User: The target is a bacterial DUF2249 domain-containing protein: MQKELITVARATLDFYKYEEDGLTIYEYDATKCQPPEPMVNTMVGLSLLKSKNDRLVGIFFHEPFPLYDRIPLTISHEAKQLDSGDFRITFKLEE

The starting binder is a nanobody: QVQLQESGGGLVQAGGSLRLSCAASGRTFSIVRMGWYRQAPGKERELVATIYSSGRKNYADSVRGRFTIARDNAKNTVYLQMNSLNPEDTAVYYCNAIGAEDGDVYGTPYWGQGTQVTVSS

Structure prediction before any mutation:
Amino acid sequence: MQKELITVARATLDFYKYEEDGLTIYEYDATKCQPPEPMVNTMVGLSLLKSKNDRLVGIFFHEPFPLYDRIPLTISHEAKQLDSGDFRITFKLEE
Amino acid sequence: QVQLQESGGGLVQAGGSLRLSCAASGRTFSIVRMGWYRQAPGKERELVATIYSSGRKNYADSVRGRFTIARDNAKNTVYLQMNSLNPEDTAVYYCNAIGAEDGDVYGTPYWGQGTQVTVSS
Repeated sequence: MQKELITVARATLDFYKYEEDGLTIYEYDATKCQPPEPMVNTMVGLSLLKSKNDRLVGIFFHEPFPLYDRIPLTISHEAKQLDSGDFRITFKLEE
Repeated sequence: QVQLQESGGGLVQAGGSLRLSCAASGRTFSIVRMGWYRQAPGKERELVATIYSSGRKNYADSVRGRFTIARDNAKNTVYLQMNSLNPEDTAVYYCNAIGAEDGDVYGTPYWGQGTQVTVSS
């Protein structure tokens, strides 16, 4: 799969765009940055969600429970633990 | 440090109800998530219900429709109303809270000492 580096206004981490199974995925890696970068980049990345086929995917060192308190209730999230021990968190527009 | 004090446990007959409470005290900071876990003898601790300061809630499938979680943000207190109890709900129930400073996506977990709930048949 080829991931395209994109520009996201006010982001401090690299964001990549790719397509998978009819979904548009925007992905960033927050495993090697310090607060407040994981929070800030998630919030700016949420603006990329325009349709129900868009997904924002963040990679985190641990499951980011406080992050879930800060995102709008119109956004749902799903966590999956990777073999590395990191967590892949998928955000999408609530149906 | 944050301290959590559970109350409301006890012995109840199957079909009965109990209401658990847990108050957080200690250092001033945002308690972003509160919830309940339980552990029965010989089993692993499992999530029962959680509630965020934003109002976001989550329930284990085994308690959905029977248990209701609520919180009073001003008092940093979480409540668990347990209805239609059955013997399989027998466990030690642990209060959990996660406190976080602004910008911290991981936070710090705190645990209560637990309160026993026993449901007799």

Where do they meet?

Advisor: The site centres on the target's helix from F65 to R70. Beside it lie a largely nonpolar patch, including P36, P38, M39, F60 and P64, and a loop from I71 to L73. The nanobody's CDR1 rests on the helix, CDR2 meets the helix and that loop, and CDR3 reaches from the helix across the patch. Numbering runs sequentially along each chain, without an antibody scheme. All structures and outcomes here come from a prediction model, and real binding may differ.

User: What does V32Y, in CDR1, do?

Advisor: It is expected to hurt badly. The binder's V32 sits against the target's P66 and D69, and with tyrosine the model cannot place the nanobody reliably. A large ring probably lacks room so close to the helix. The starting design remains the parent sequence.

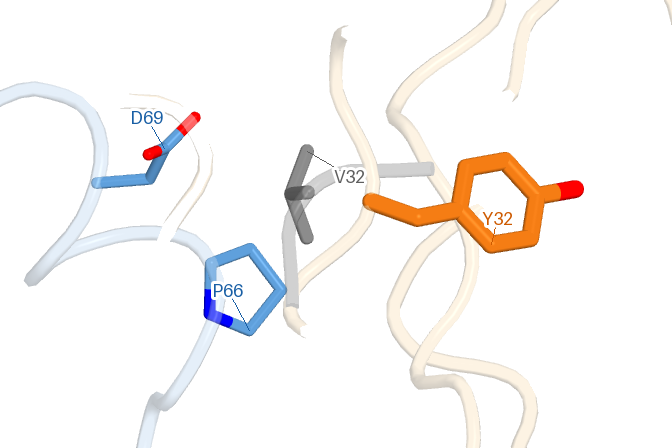
V32Y laid onto the earlier pose beside target P66 and D69, with the old side chain gray, the new one orange and target residues blue. In every panel, a dashed line is a polar contact in that particular model; a bond that most other predictions lack is treated as absent in the text.

User: And V105Q, in CDR3?

Advisor: Predicted binding is reduced, so valine stays. V105 nestles among the target's P38, M39, F60, P64 and L67, whereas glutamine reaches only P35 and P38. The binder's R56 gains a hydrogen bond to the target's I71 backbone, but V32 and I98 lose target P66, and Y106 loses target F60. A polar amide seems ill suited to this greasy hollow.

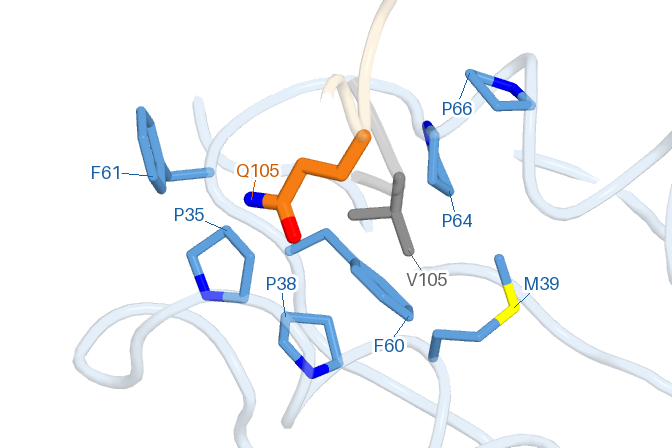
V105Q with target P35, P38, M39, F60 and P64.

User: How does E101A/P109E, both in CDR3, compare?

Advisor: This candidate scores above the parent sequence and replaces it. Neither position holds a steady contact with the target before or after, so the contacts do not explain the gain. Moving a negative charge and removing a proline might change how the loop settles, but neither edit can be credited alone.

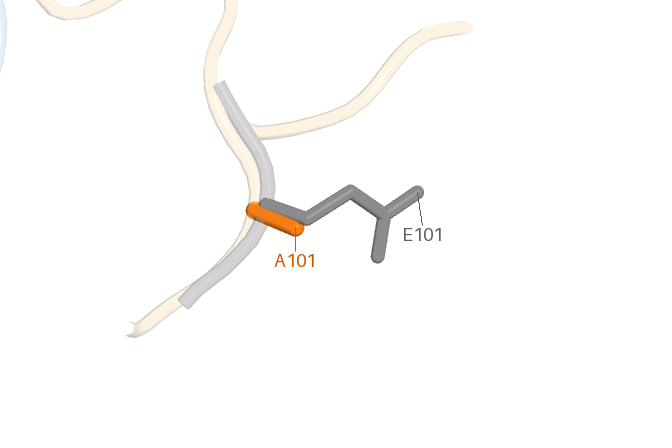
E101A, with no target residue near enough to draw.

User: What about R56Y, in CDR2?

Advisor: The calculation strongly disfavors it, and arginine is kept. R56 hydrogen-bonds to the backbone of the target's Y68, P72 and I75 while lying against I71, L73 and H77. With tyrosine, no dependable binding arrangement emerges. Arginine's tip can donate to several backbone carbonyls at once, which a lone hydroxyl presumably cannot match.

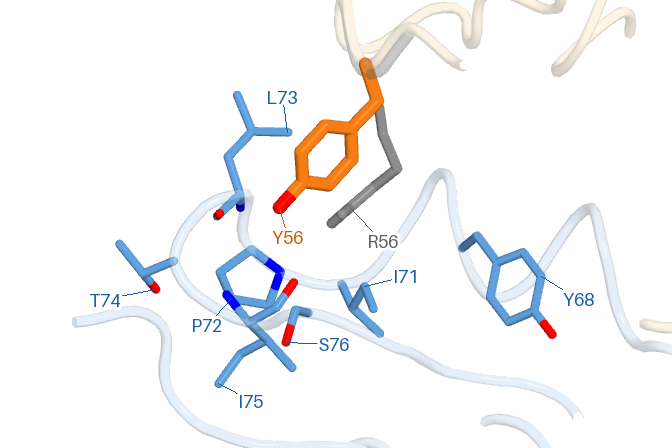
R56Y laid onto the earlier pose near target Y68, I71, P72, L73 and I75.

User: What happens with Y52I/S53Y/Y106F?

Advisor: Predicted binding drops sharply, and the parent sequence stands. In CDR2, Y52 leans on the target's Y68 and D69, and S53 hydrogen-bonds to D69. In CDR3, Y106 covers the target's F60, F61, H62 and P64 and bonds to the F61 backbone. The candidate's placement is too uncertain to show new contacts. Lost hydroxyls or added bulk at 53 could be responsible, but the edits cannot be separated.

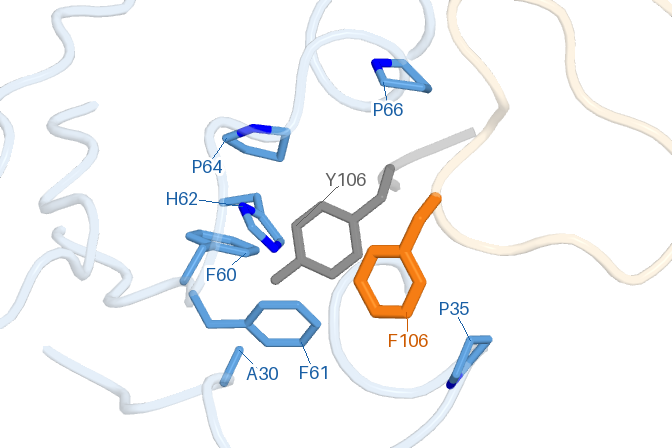
Y106F laid onto the earlier pose near target F60, F61, H62 and P64.

User: And N58R/A101E/E109P?

Advisor: It scores below the parent sequence and is set aside. None of these positions, 58 in CDR2 and the others in CDR3, touches the target steadily in either design. The candidate undoes the earlier favorable pair, which may account for the drop, though N58R could also contribute.

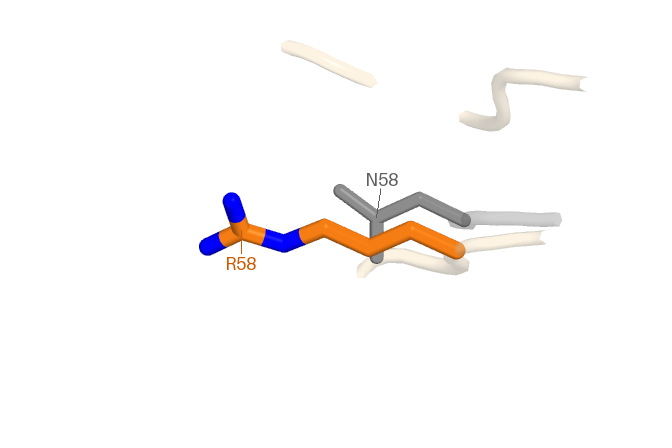
N58R, with no target residue within drawing range.

User: What does G103W do in CDR3?

Advisor: It is expected to enhance affinity, and it joins the parent sequence. G103 only grazes the target's P35, P36 and M39, while tryptophan rests on P36. The backbone of the binder's A101 also gains a hydrogen bond to the target's R70. Aromatic rings stack well on proline, so the likely benefit is covering surface that glycine leaves bare.

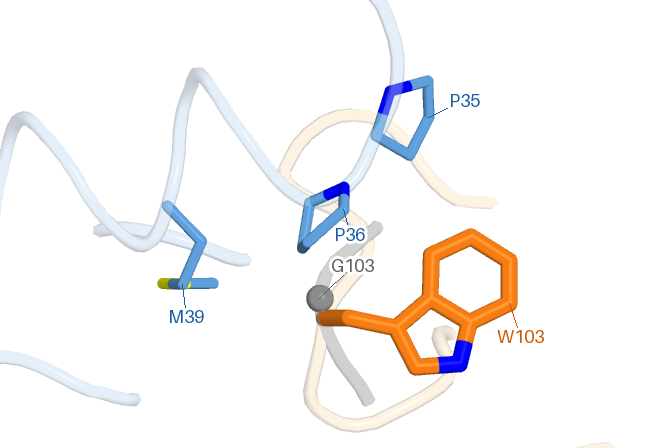
G103W beside target P35, P36 and M39.

User: How about Y52H, in CDR2?

Advisor: The edit is expected to hurt a great deal, so tyrosine stays. Y52 lies against the target's Y68 and D69, and with histidine the model finds no convincing fit. The smaller, more polar ring may cover this face of the helix poorly.

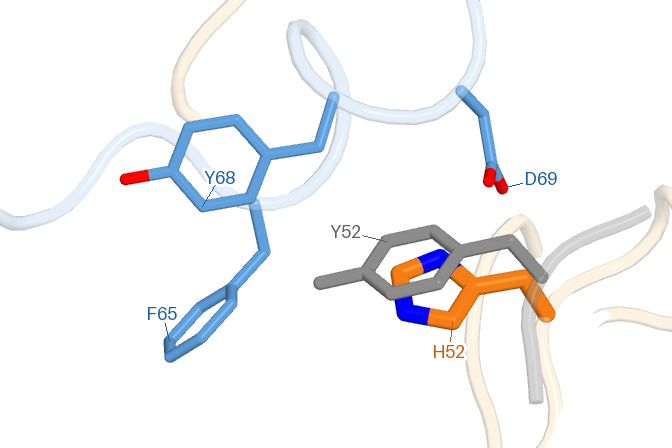
Y52H near target F65, Y68 and D69.

User: And S54D, further along CDR2?

Advisor: Predicted binding is greatly reduced, and serine is retained. S54 hydrogen-bonds to the target's D69 through both backbone and side chain. Aspartate instead puts a negative charge next to that acid. The binder's R56 also loses its contact with target I71 and its bonds to the P72 and I75 backbone, suggesting that repulsion unsettles the neighbouring interface too.

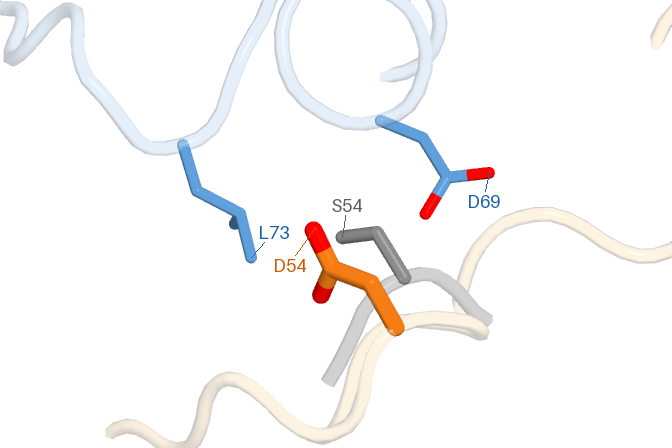
S54D with target D69 and L73.

User: What of S54D/I98L/G107D?

Advisor: This candidate scores far below the parent sequence and is dropped. It has no trustworthy pose. Besides replacing the serine that bonds to target D69, it alters CDR3, where I98 rests on the target's F65 and P66 and G107 just brushes P66. S54D is very damaging alone, so this says little about the other edits.

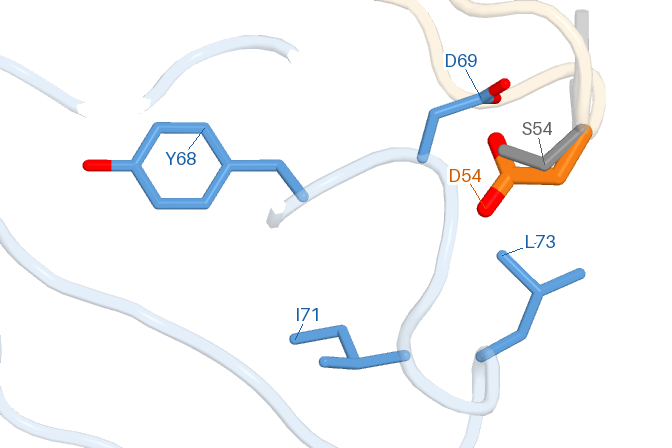
S54D laid onto the earlier pose near target Y68, D69, I71 and L73.

User: How does R33K/A101L fare?

Advisor: It is heavily disfavored by the calculation, and neither edit is kept. In CDR1, lysine still touches the target's F65, as R33 does. In CDR3, L101 lacks the backbone hydrogen bond that A101 makes to target R70. These modest differences hardly explain so large a drop. Arginine's flat tip may suit the phenyl ring better, but that is not tested alone.

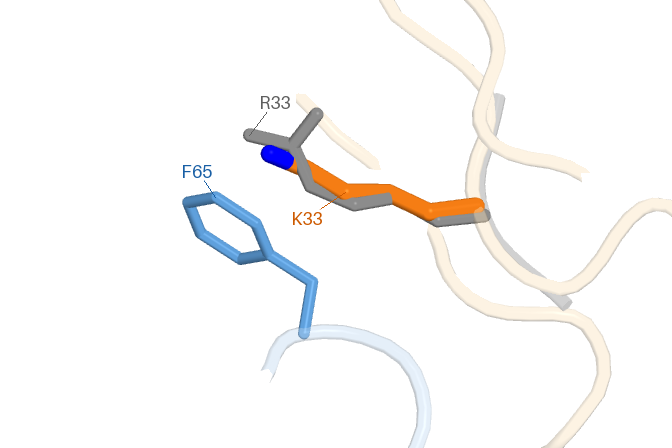
R33K beside target F65.

User: And R33E/D102A/Y106W?

Advisor: These edits are expected to reduce affinity severely, leaving the parent sequence as it is. The model cannot settle on a complex. The edits reverse the charge beside the target's F65, remove the acid through which the binder's D102 forms a salt bridge with target R70, and enlarge the ring lying on target F60, F61, H62 and P64. Any of these might contribute.

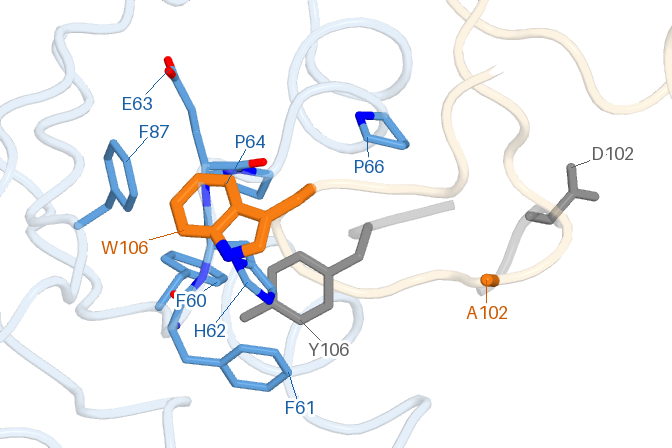
Y106W and D102A laid onto the earlier pose, with target F60, F61, H62 and P64 among the residues drawn.

User: What does G99T, in CDR3, do?

Advisor: Predicted binding is essentially unchanged, and the edit is not carried forward. Neither glycine nor threonine here makes steady contact with the target. The binder's R56 loses its contact with target I71, and A101 its bond to target R70, which suggests those particular interactions are dispensable.

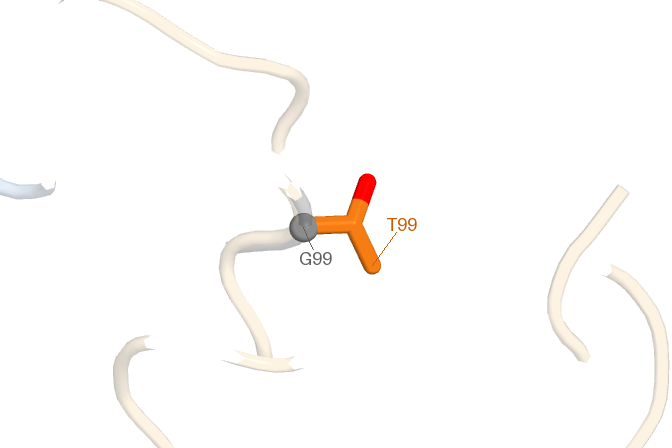
G99T, with no target residue close enough to show.

User: What about V32S/R56G?

Advisor: The pair is expected to hurt greatly and is discarded. Serine offers less nonpolar surface than V32 to the target's P66 and D69, and glycine deletes the side chain that bonds to the target's Y68, P72 and I75 backbone. No reliable docking remains. Losing arginine is a plausible cause, given the R56Y result, though V32S may share the blame.

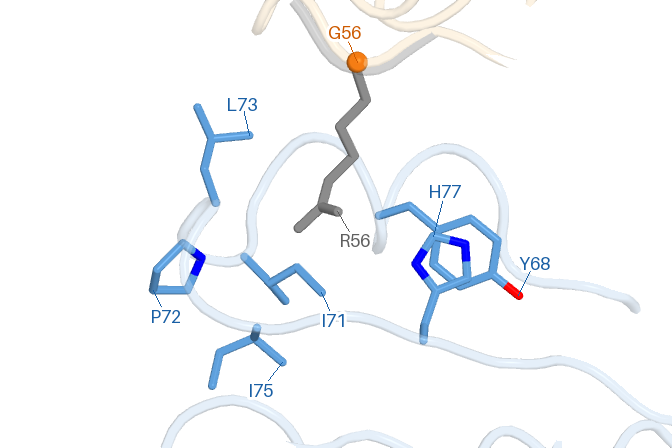
R56G near target Y68, I71, P72, L73, I75 and H77.

User: And R33K/Y52F/G107A?

Advisor: Predicted binding falls steeply, so the parent sequence holds. The binder's R33 normally meets target F65, Y52 meets Y68 and D69, and G107 skims P66, but this candidate's position on the target is unresolved. Shortening the basic residue, removing a hydroxyl and adding a methyl are all small changes, and which matters is unknown.

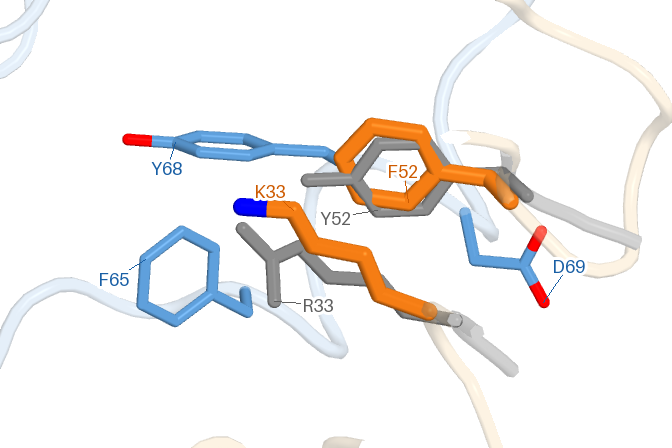
Y52F and R33K with target F65, Y68 and D69.

User: How does I98L do by itself?

Advisor: It scores well below the parent sequence, by a large margin, and isoleucine stays. Leucine still touches the target's F65 and P66. However, the binder's R33 loses F65, and A101 loses its bond to target R70. The two isomers branch at different points, so this spot seems to depend on exact shape, perhaps including support for R33.

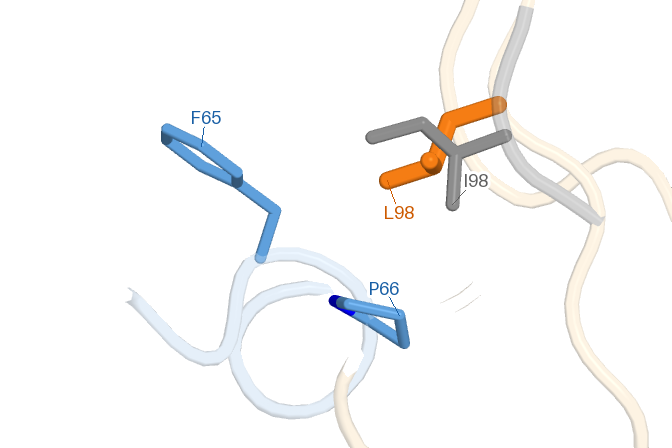
I98L against target F65 and P66.

User: And V32I/I98V?

Advisor: The calculation strongly disfavors this exchange, and it is not adopted. I32 keeps valine's contacts with the target's P66 and D69, while V98 retains P66 but no longer reaches F65. A gap at 98 or crowding at 32 could explain it; moving a carbon between them apparently does not preserve the fit.

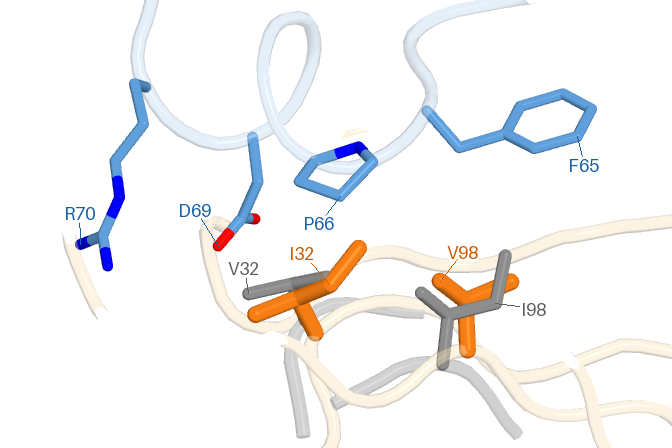
V32I and I98V with target F65, P66, D69 and R70.

User: What does K57I/D102R/W103Y do?

Advisor: Predicted binding is improved, and this becomes the parent sequence. Position 57, in CDR2, has no steady target contact either way. R102 gives up aspartate's salt bridge to the target's R70 but keeps the backbone hydrogen bond, while A101 loses its own bond to R70. Y103 touches target M39 as well as the P36 that tryptophan covers. That wider reach may help, although no edit is isolated. The salt bridge is evidently not required in this combination.

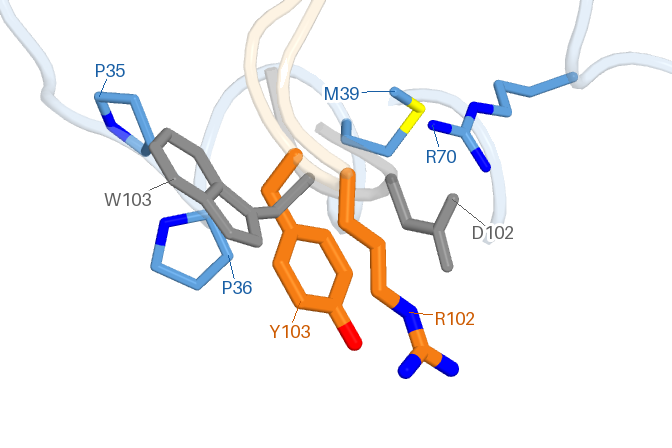
W103Y and D102R with target P35, P36, M39 and R70.

User: Which design is best overall?

Advisor: That last candidate, which carries K57I/E101A/D102R/G103Y/P109E relative to the start: QVQLQESGGGLVQAGGSLRLSCAASGRTFSIVRMGWYRQAPGKERELVATIYSSGRINYADSVRGRFTIARDNAKNTVYLQMNSLNPEDTAVYYCNAIGAARYDVYGTEYWGQGTQVTVSS

It scores far above the starting design, with moderate confidence in the modelled interface.

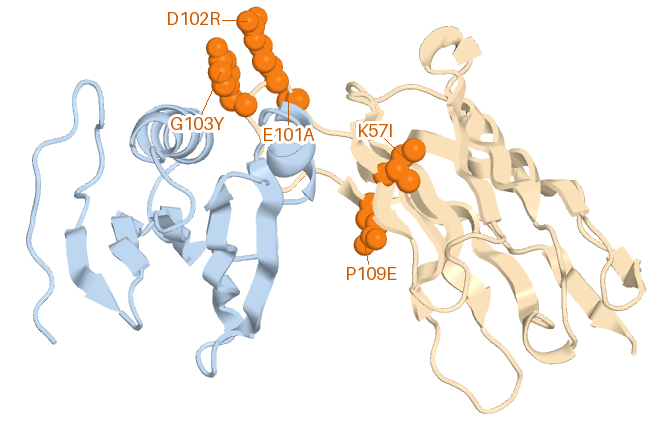
The final complex, with the target pale blue, the binder pale orange and side chains that differ from the start as orange spheres.

User: So what does this target want from a binder?

Advisor: The predictions favor a close fit around the target's helix. On the binder, that means compact V32 and precisely shaped I98 against target P66, with I98 and R33 meeting F65, and Y52 against Y68. The target's D69 suits small hydrogen-bond donors, S53 and S54, and the backbone around Y68, P72 and I75 suits R56. Over the nonpolar patch, the predictions favor V105 in the hollow, Y106 along target F60 to P64, and an aromatic ring at 103 on target P36. The case for R33, S53 and Y106 rests only on their contacts and on combined edits.

The calculation disfavors an acid beside the target's D69, a polar amide at binder position 105, tyrosine at 32 or 56, and even mild swaps such as Y52H or I98L. The predicted gains come from the margins of the interface and from positions outside it, with the central contacts left intact.